# Fitting a nanobody to a Turicibacter gamma-glutamylcyclotransferase

How do you grip a greasy patch that has charges around its edge? Nonpolar side chains need close partners, while polar groups need compensation for the water they give up. That is our problem on gamma-glutamylcyclotransferase from Turicibacter, possibly a single domain of it. Nobody has measured binding here; all the structures and effects are computed predictions.

Our target: MLTHQENELPIFVYGTLMLGERNYIDILHENLEHHEAASVKGELYYYRKEDYPALADGIHTVKGQLFYVKNLDKVLPPLDVIEGYIAPNHPENMYDRKILDVKTASGEIKKAYAYVINPRLIELEPNEFSLMETRCWKTFKG

Our starting nanobody: EVQLVESGGGLVQAGGSLRLSCVASGITIDGKAFAWYRQPPGNERDWVATIVGGGSGYADSVKGRFTVSRDNAKNTLYLQMNSLEPEDTATYYCWDPKNNIWGQGTLVTVSS

Co-folded model of the target and the binder:
Amino acid sequence: MLTHQENELPIFVYGTLMLGERNYIDILHENLEHHEAASVKGELYYYRKEDYPALADGIHTVKGQLFYVKNLDKVLPPLDVIEGYIAPNHPENMYDRKILDVKTASGEIKKAYAYVINPRLIELEPNEFSLMETRCWKTFKG
Amino acid sequence: EVQLVESGGGLVQAGGSLRLSCVASGITIDGKAFAWYRQPPGNERDWVATIVGGGSGYADSVKGRFTVSRDNAKNTLYLQMNSLEPEDTATYYCWDPKNNIWGQGTLVTVSS
Repeated sequence: MLTHQENELPIFVYGTLMLGERNYIDILHENLEHHEAASVKGELYYYRKEDYPALADGIHTVKGQLFYVKNLDKVLPPLDVIEGYIAPNHPENMYDRKILDVKTASGEIKKAYAYVINPRLIELEPNEFSLMETRCWKTFKG
Repeated sequence: EVQLVESGGGLVQAGGSLRLSCVASGITIDGKAFAWYRQPPGNERDWVATIVGGGSGYADSVKGRFTVSRDNAKNTLYLQMNSLEPEDTATYYCWDPKNNIWGQGTLVTVSS
């Protein structure tokens, strides 16, 4: 169950959930109120096996979008399924859903949900991950 | 092409049990994320359960009563539903999020 404040947080998306990408699903579209360009501190990897990006800890700037959505209780479960998130700190999570500080285009810092790769995945399959030097999925895919 | 086919729905009395199956073709299910959803009559589809690798998660309304599992040899996902209640009446769907493929659904009706 989400707390009141957690039920009002935007979602930072940086890969296949972004507008125009393959996992921008109907439930997200139907509940998206507005969006803006944004960035987080981190590192971005290409996960070759799955053909999508992986956000990891780091000090560089990773570009993405902030999605402001209504009905977050209805929107998060399908995103959790897409990202392979079971529960907080579950060892089988592919990605963890975390609350991060996200920087908007105006420079404002906002708290947002984001999906961050479970380091275990990189440790188990290091040859499947390659660094995206552009730190931007849209630029990487062309 | 990826296809998912649900089966095992039917009419059951409250307190009863039912096991749903979701047979996948065109992909292997081993290690991948899949979900069960349900759509009560006149309502939206609601998340029920997720399976990823060897782990599973459940909606609060079904936790402790429903269990999701997979049989990799049969390429089949299961949803074991115990202690069924009338509010569990719904069409149940399995979902492959990677390919965004839904099955056709199987109807579960729980009578008092």

Numbering is sequential along each chain, with no antibody scheme. The target's helical Pro77, Pro78, Val81 and Ile82 meet the binder's Ala35, Tyr37, Trp47, Thr50, Trp95 and Pro97. Binder Val52 rests on the target's loop residues Gly84, Ile86 and Met94. Salt bridges join binder Asp46 and Lys98 to target Lys74 and Glu50, respectively.

A script picks mutations in the binder, and we compare each candidate with the working design, the best so far.

## p.Gly55Val

What p.Gly55Val is predicted to do to binding is weaken it sharply. Gly55, in CDR2, grazes the target's Ile86, His90 and Glu92. With valine, no reliable pose emerges. Glycine takes little room and allows unusual backbone angles, so a branched side chain may crowd the site or strain the loop.

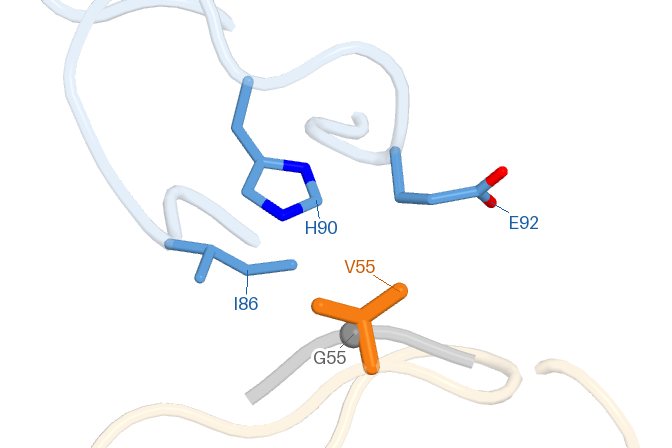
Here is p.Gly55Val near Ile86, His90 and Glu92, with the old side chain gray, the new one orange and target residues blue. Only one of the repeated predictions is pictured each time, with dashes for its possible hydrogen bonds; the text counts only contacts that most of the models share.

## p.Gly53Asn + p.Gly54Ser + p.Gly55Ser

With these CDR2 mutations, predicted affinity falls steeply. All three glycines lightly touch the target's Glu92. Now Asn53 hydrogen-bonds to it and Ser55 packs against it, while Ser54 has no lasting contact. So new contacts don't guarantee a gain. Perhaps the loop needs its flexibility, but we cannot single out one mutation.

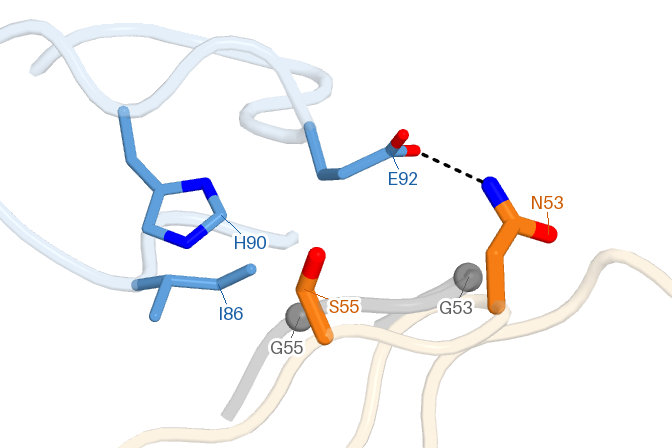
We see p.Gly55Ser and p.Gly53Asn with the target's Ile86, His90 and Glu92.

## p.Val52Ile

When we assess p.Val52Ile, it is predicted to bind far less strongly than the working design. Valine, in CDR2, nestles against the target's Gly84, Ile86 and Met94. Isoleucine adds just one carbon, yet leaves no convincing pose, which suggests a very tight fit.

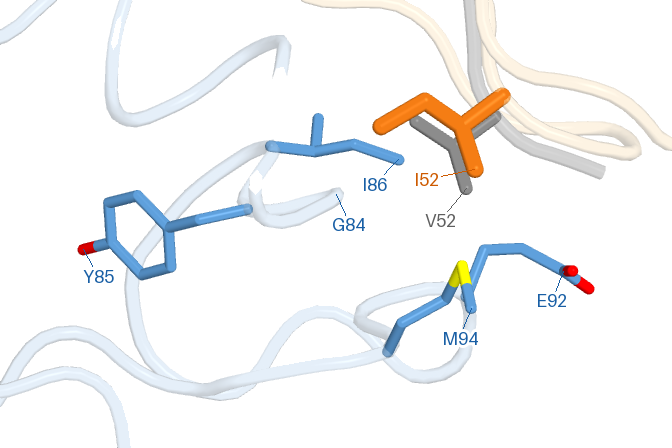
This is p.Val52Ile beside the target's Gly84, Ile86 and Met94.

## p.Phe34Gln + p.Gly54Ser + p.Pro97Lys

These mutations severely compromise modelled affinity. Originally, CDR1's Phe34 brushes target Val81, Gly54 brushes Glu92, and CDR3's Pro97 packs against Val81 and Ile82. The candidate has no dependable pose. Charge against that greasy pair could be costly, as could losing a phenylalanine that may support the fold.

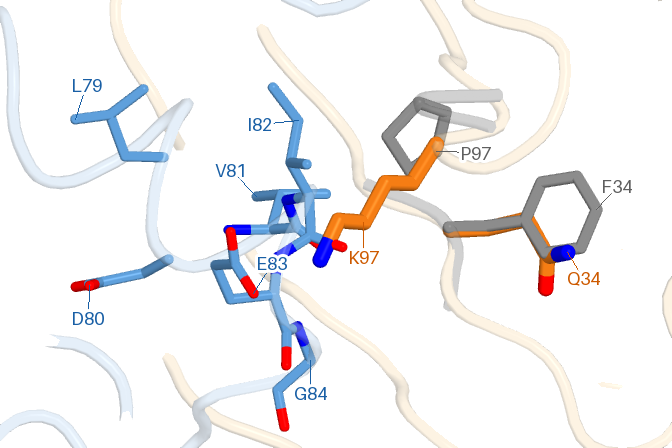
Laid onto the earlier pose, p.Pro97Lys and p.Phe34Gln appear near the target's Val81 and Ile82.

## p.Asp30Ser

What p.Asp30Ser does to predicted binding is leave it about as is. Neither aspartate nor serine at this CDR1 position keeps steady contact with the target, so the charge probably matters little. We stay with the starting design.

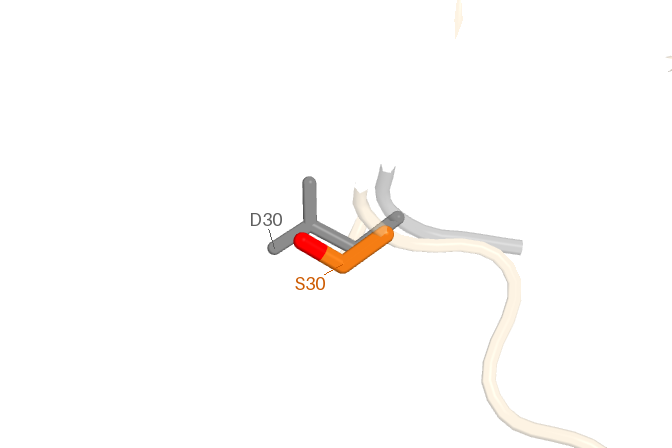
This view of p.Asp30Ser has no target residue close enough to draw.

## p.Pro97Lys

With p.Pro97Lys alone, computed affinity drops a long way. Proline's compact ring sits on the target's Val81 and Ile82; lysine yields no trustworthy pose. This mutation therefore suffices for a large loss, plausibly because a flexible, charged chain replaces rigid nonpolar packing.

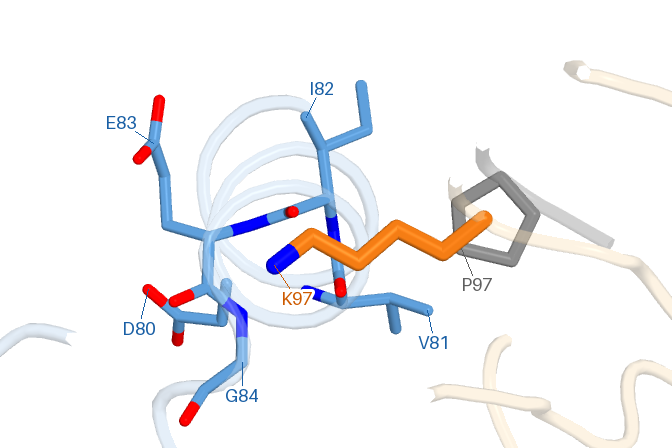
Here p.Pro97Lys is laid onto the earlier pose beside the target's Val81 and Ile82.

## p.Gly57Asn

Assessed for binding, p.Gly57Asn is predicted to hold the target more strongly than the working design. Gly57, in CDR2, only skims target Ile86. Asparagine packs against that residue and hydrogen-bonds to its backbone, which likely explains the gain: a short amide can satisfy a polar group right beside a greasy side chain. This becomes our working design.

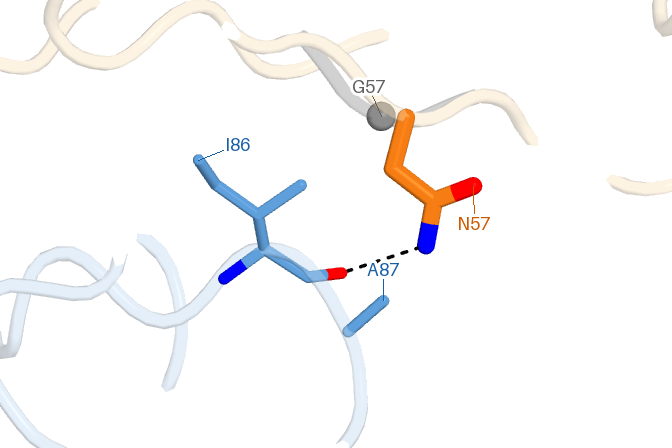
We see p.Gly57Asn next to the target's Ile86 and Ala87.

## p.Val52Asn + p.Gly54Asn + p.Pro97Val

This combination badly undermines predicted affinity, and no clear pose remains. Asparagines replace Val52, which lies on target Gly84, Ile86 and Met94, and Gly54, near Glu92. Valine replaces the proline on Val81 and Ile82. Burying an amide or loosening CDR3 could each be responsible.

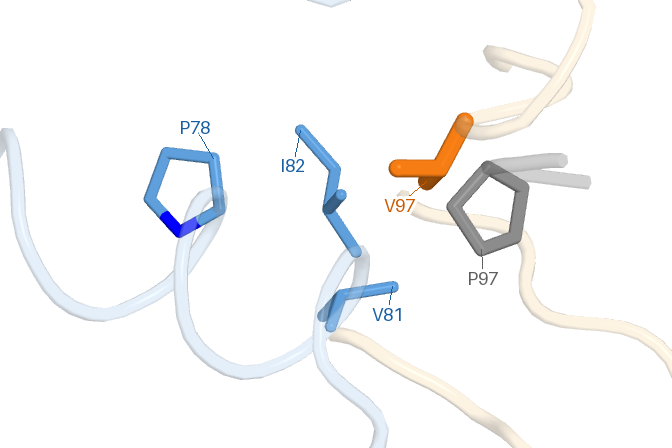
This is p.Pro97Val with the target's Pro78, Val81 and Ile82.

## p.Val52Thr + p.Gly53His + p.Trp95Phe

What these mutations do to modelled binding is weaken it greatly. Thr52 loses valine's hold on the target loop, and Phe95, in CDR3, loses tryptophan's hold on Pro78, Val81 and Ile82. His53, like glycine, merely grazes Glu92. The pose shifts, and binder Ala35 stops packing on Val81. Added polarity and a smaller ring may both loosen the fit.

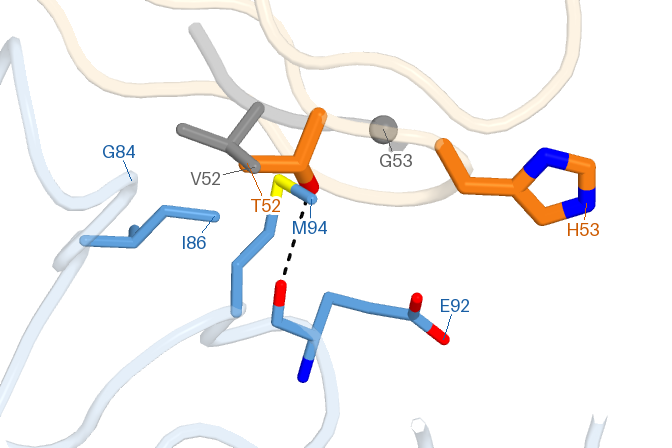
Here are p.Val52Thr and p.Gly53His with the target's Gly84, Ile86, Glu92 and Met94.

## p.Gly55Trp

With p.Gly55Trp, expected affinity plunges. Glycine's light contact with target Ile86, His90 and Glu92 gives way to no settled pose. Tryptophan offers plenty of surface, but there seems to be nowhere to put it.

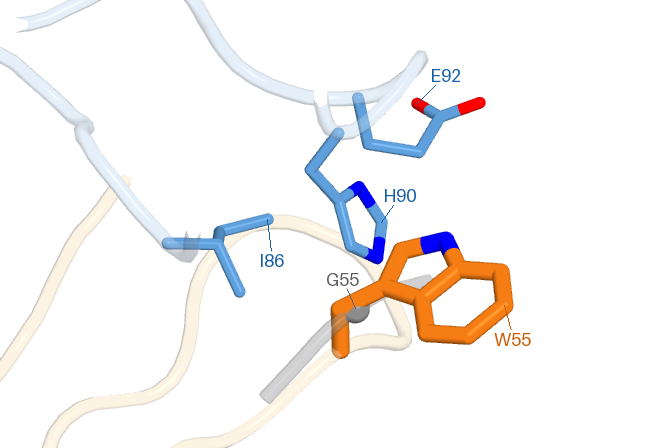
We see p.Gly55Trp by the target's Ile86, His90 and Glu92.

## p.Gly55Pro

The p.Gly55Pro candidate is predicted to bind much less strongly than the working design. Again, the glycine beside target Ile86, His90 and Glu92 goes, and so does any reliable pose. Valine, tryptophan and proline differ widely, so their shared result suggests a need for glycine's small size or backbone freedom.

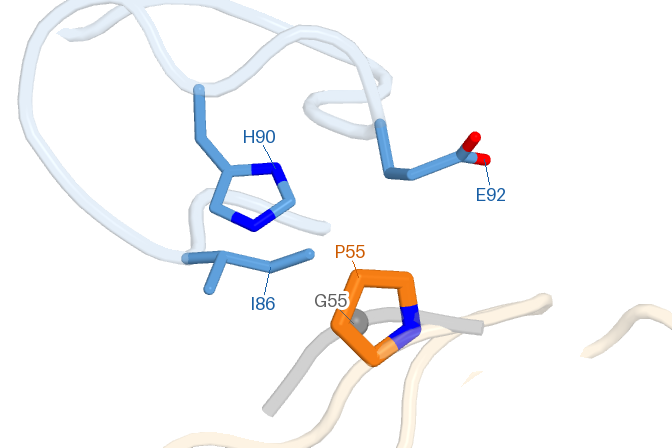
This is p.Gly55Pro near the target's Ile86, His90 and Glu92.

## p.Gly53Val

The p.Gly53Val mutation heavily compromises computed affinity, leaving the pose uncertain. Gly53 only brushes target Glu92, so lost contact hardly explains it. The loop's shape may depend on this glycine, which would also fit the asparagine and histidine candidates.

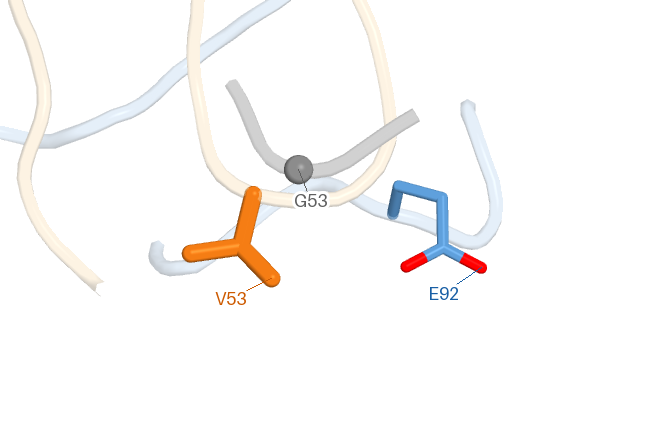
Here is p.Gly53Val with the target's Glu92.

## p.Thr50Lys + p.Asn57Leu + p.Pro97Glu

What this set does to predicted binding is weaken it drastically, with no credible pose. Charges replace CDR2's Thr50, on target Val81, and Pro97, on Val81 and Ile82. Leucine also cannot make the side-chain hydrogen bond that asparagine offers Ile86. Any of these could hurt.

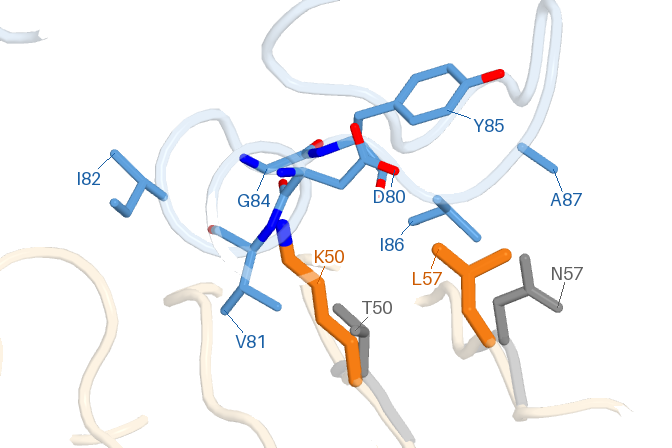
Laid onto the earlier pose, p.Asn57Leu and p.Thr50Lys appear with the target's Val81 and Ile86.

## p.Ser56Tyr

With p.Ser56Tyr, modelled affinity falls, though less steeply than in our other losses. Serine, in CDR2, skims target Ile86; tyrosine skims Ile86 and His90. The ring finds no real packing, but the contacts don't explain the drop.

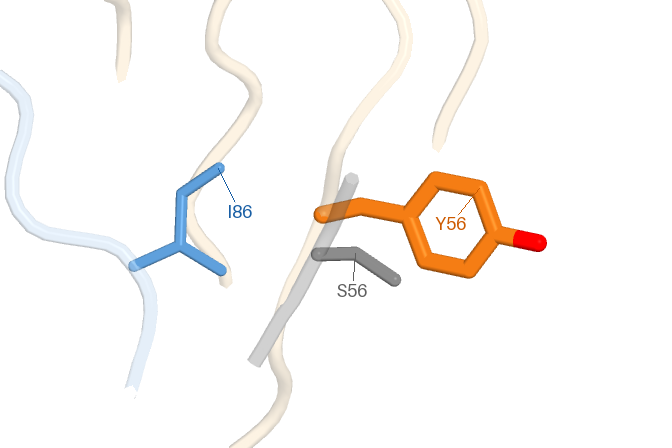
We see p.Ser56Tyr beside the target's Ile86.

## p.Phe34His + p.Val52Leu + p.Gly53Tyr

This candidate is predicted to bind far less strongly than the working design, and lacks a convincing pose. It alters the light contacts of Phe34 with target Val81 and Gly53 with Glu92, along with Val52's packing on the target loop. Crowding at positions 52 and 53 would fit our single mutations there, though His34 may contribute.

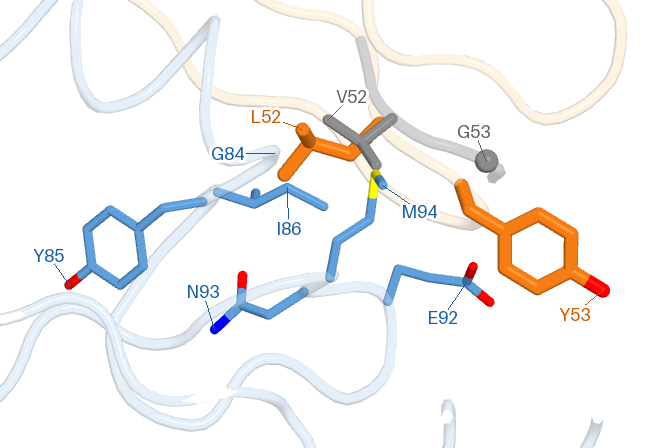
Here p.Val52Leu and p.Gly53Tyr are laid onto the earlier pose near the target's Gly84, Ile86, Glu92 and Met94.

## p.Asp30Ser + p.Ala33Pro + p.Gly54Asp

Together, these mutations boost predicted affinity. Position 30 still makes no steady contact. In CDR1, Ala33 only grazes target Val81 and Gly84, whereas Pro33 packs on Gly84 and Met94. Asp54 brings a negative charge near Glu92, where glycine had a light touch, and we would expect repulsion. Proline's packing is a plausible source of the gain, but no candidate isolates it. We carry all three forward.

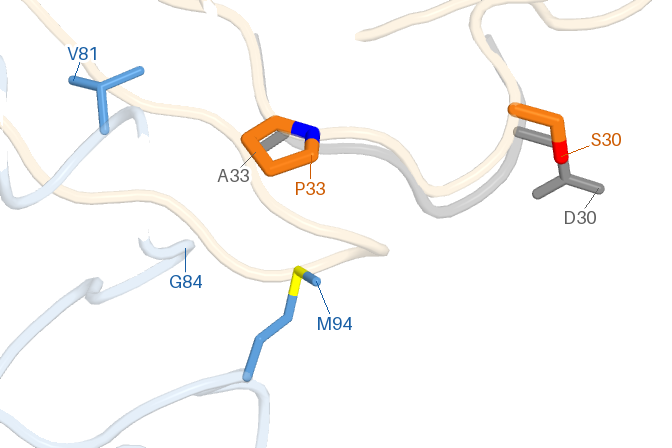
We see p.Ala33Pro and p.Asp30Ser, with the target's Val81, Gly84 and Met94.

## The resulting design and what this target wants

Our best design carries p.Asp30Ser + p.Ala33Pro + p.Gly54Asp + p.Gly57Asn. It is predicted to bind far better than the start, with moderate confidence in the interface.

Its sequence: EVQLVESGGGLVQAGGSLRLSCVASGITISGKPFAWYRQPPGNERDWVATIVGDGSNYADSVKGRFTVSRDNAKNTLYLQMNSLEPEDTATYYCWDPKNNIWGQGTLVTVSS

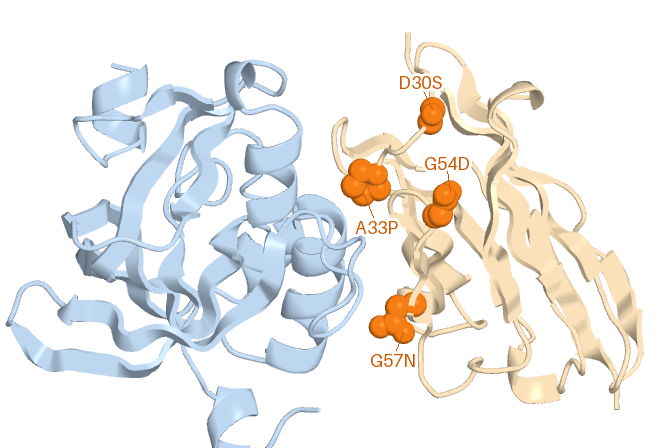
The whole complex shows the target in pale blue, the binder in pale orange, and side chains changed from the start as orange spheres.

So what do the predictions favor? On the target's helical patch, they favor close, uncharged packing from the binder's Ala35, Trp47, Thr50, Trp95 and Pro97, flanked by the salt bridges from Asp46 and Lys98. Against the target's loop, they favor valine's exact size at binder position 52 and an asparagine at 57 that reaches the Ile86 backbone. Proline at 33 suits Gly84 and Met94, although its evidence is shared with its companion mutations, and Asp54 has no demonstrated benefit of its own.

The predictions argue against charge facing Val81 and Ile82, against extra bulk at binder positions 52 and 56, and against replacing Gly53 or Gly55. They favor adding modest contacts at the edge while keeping the snug nonpolar center intact.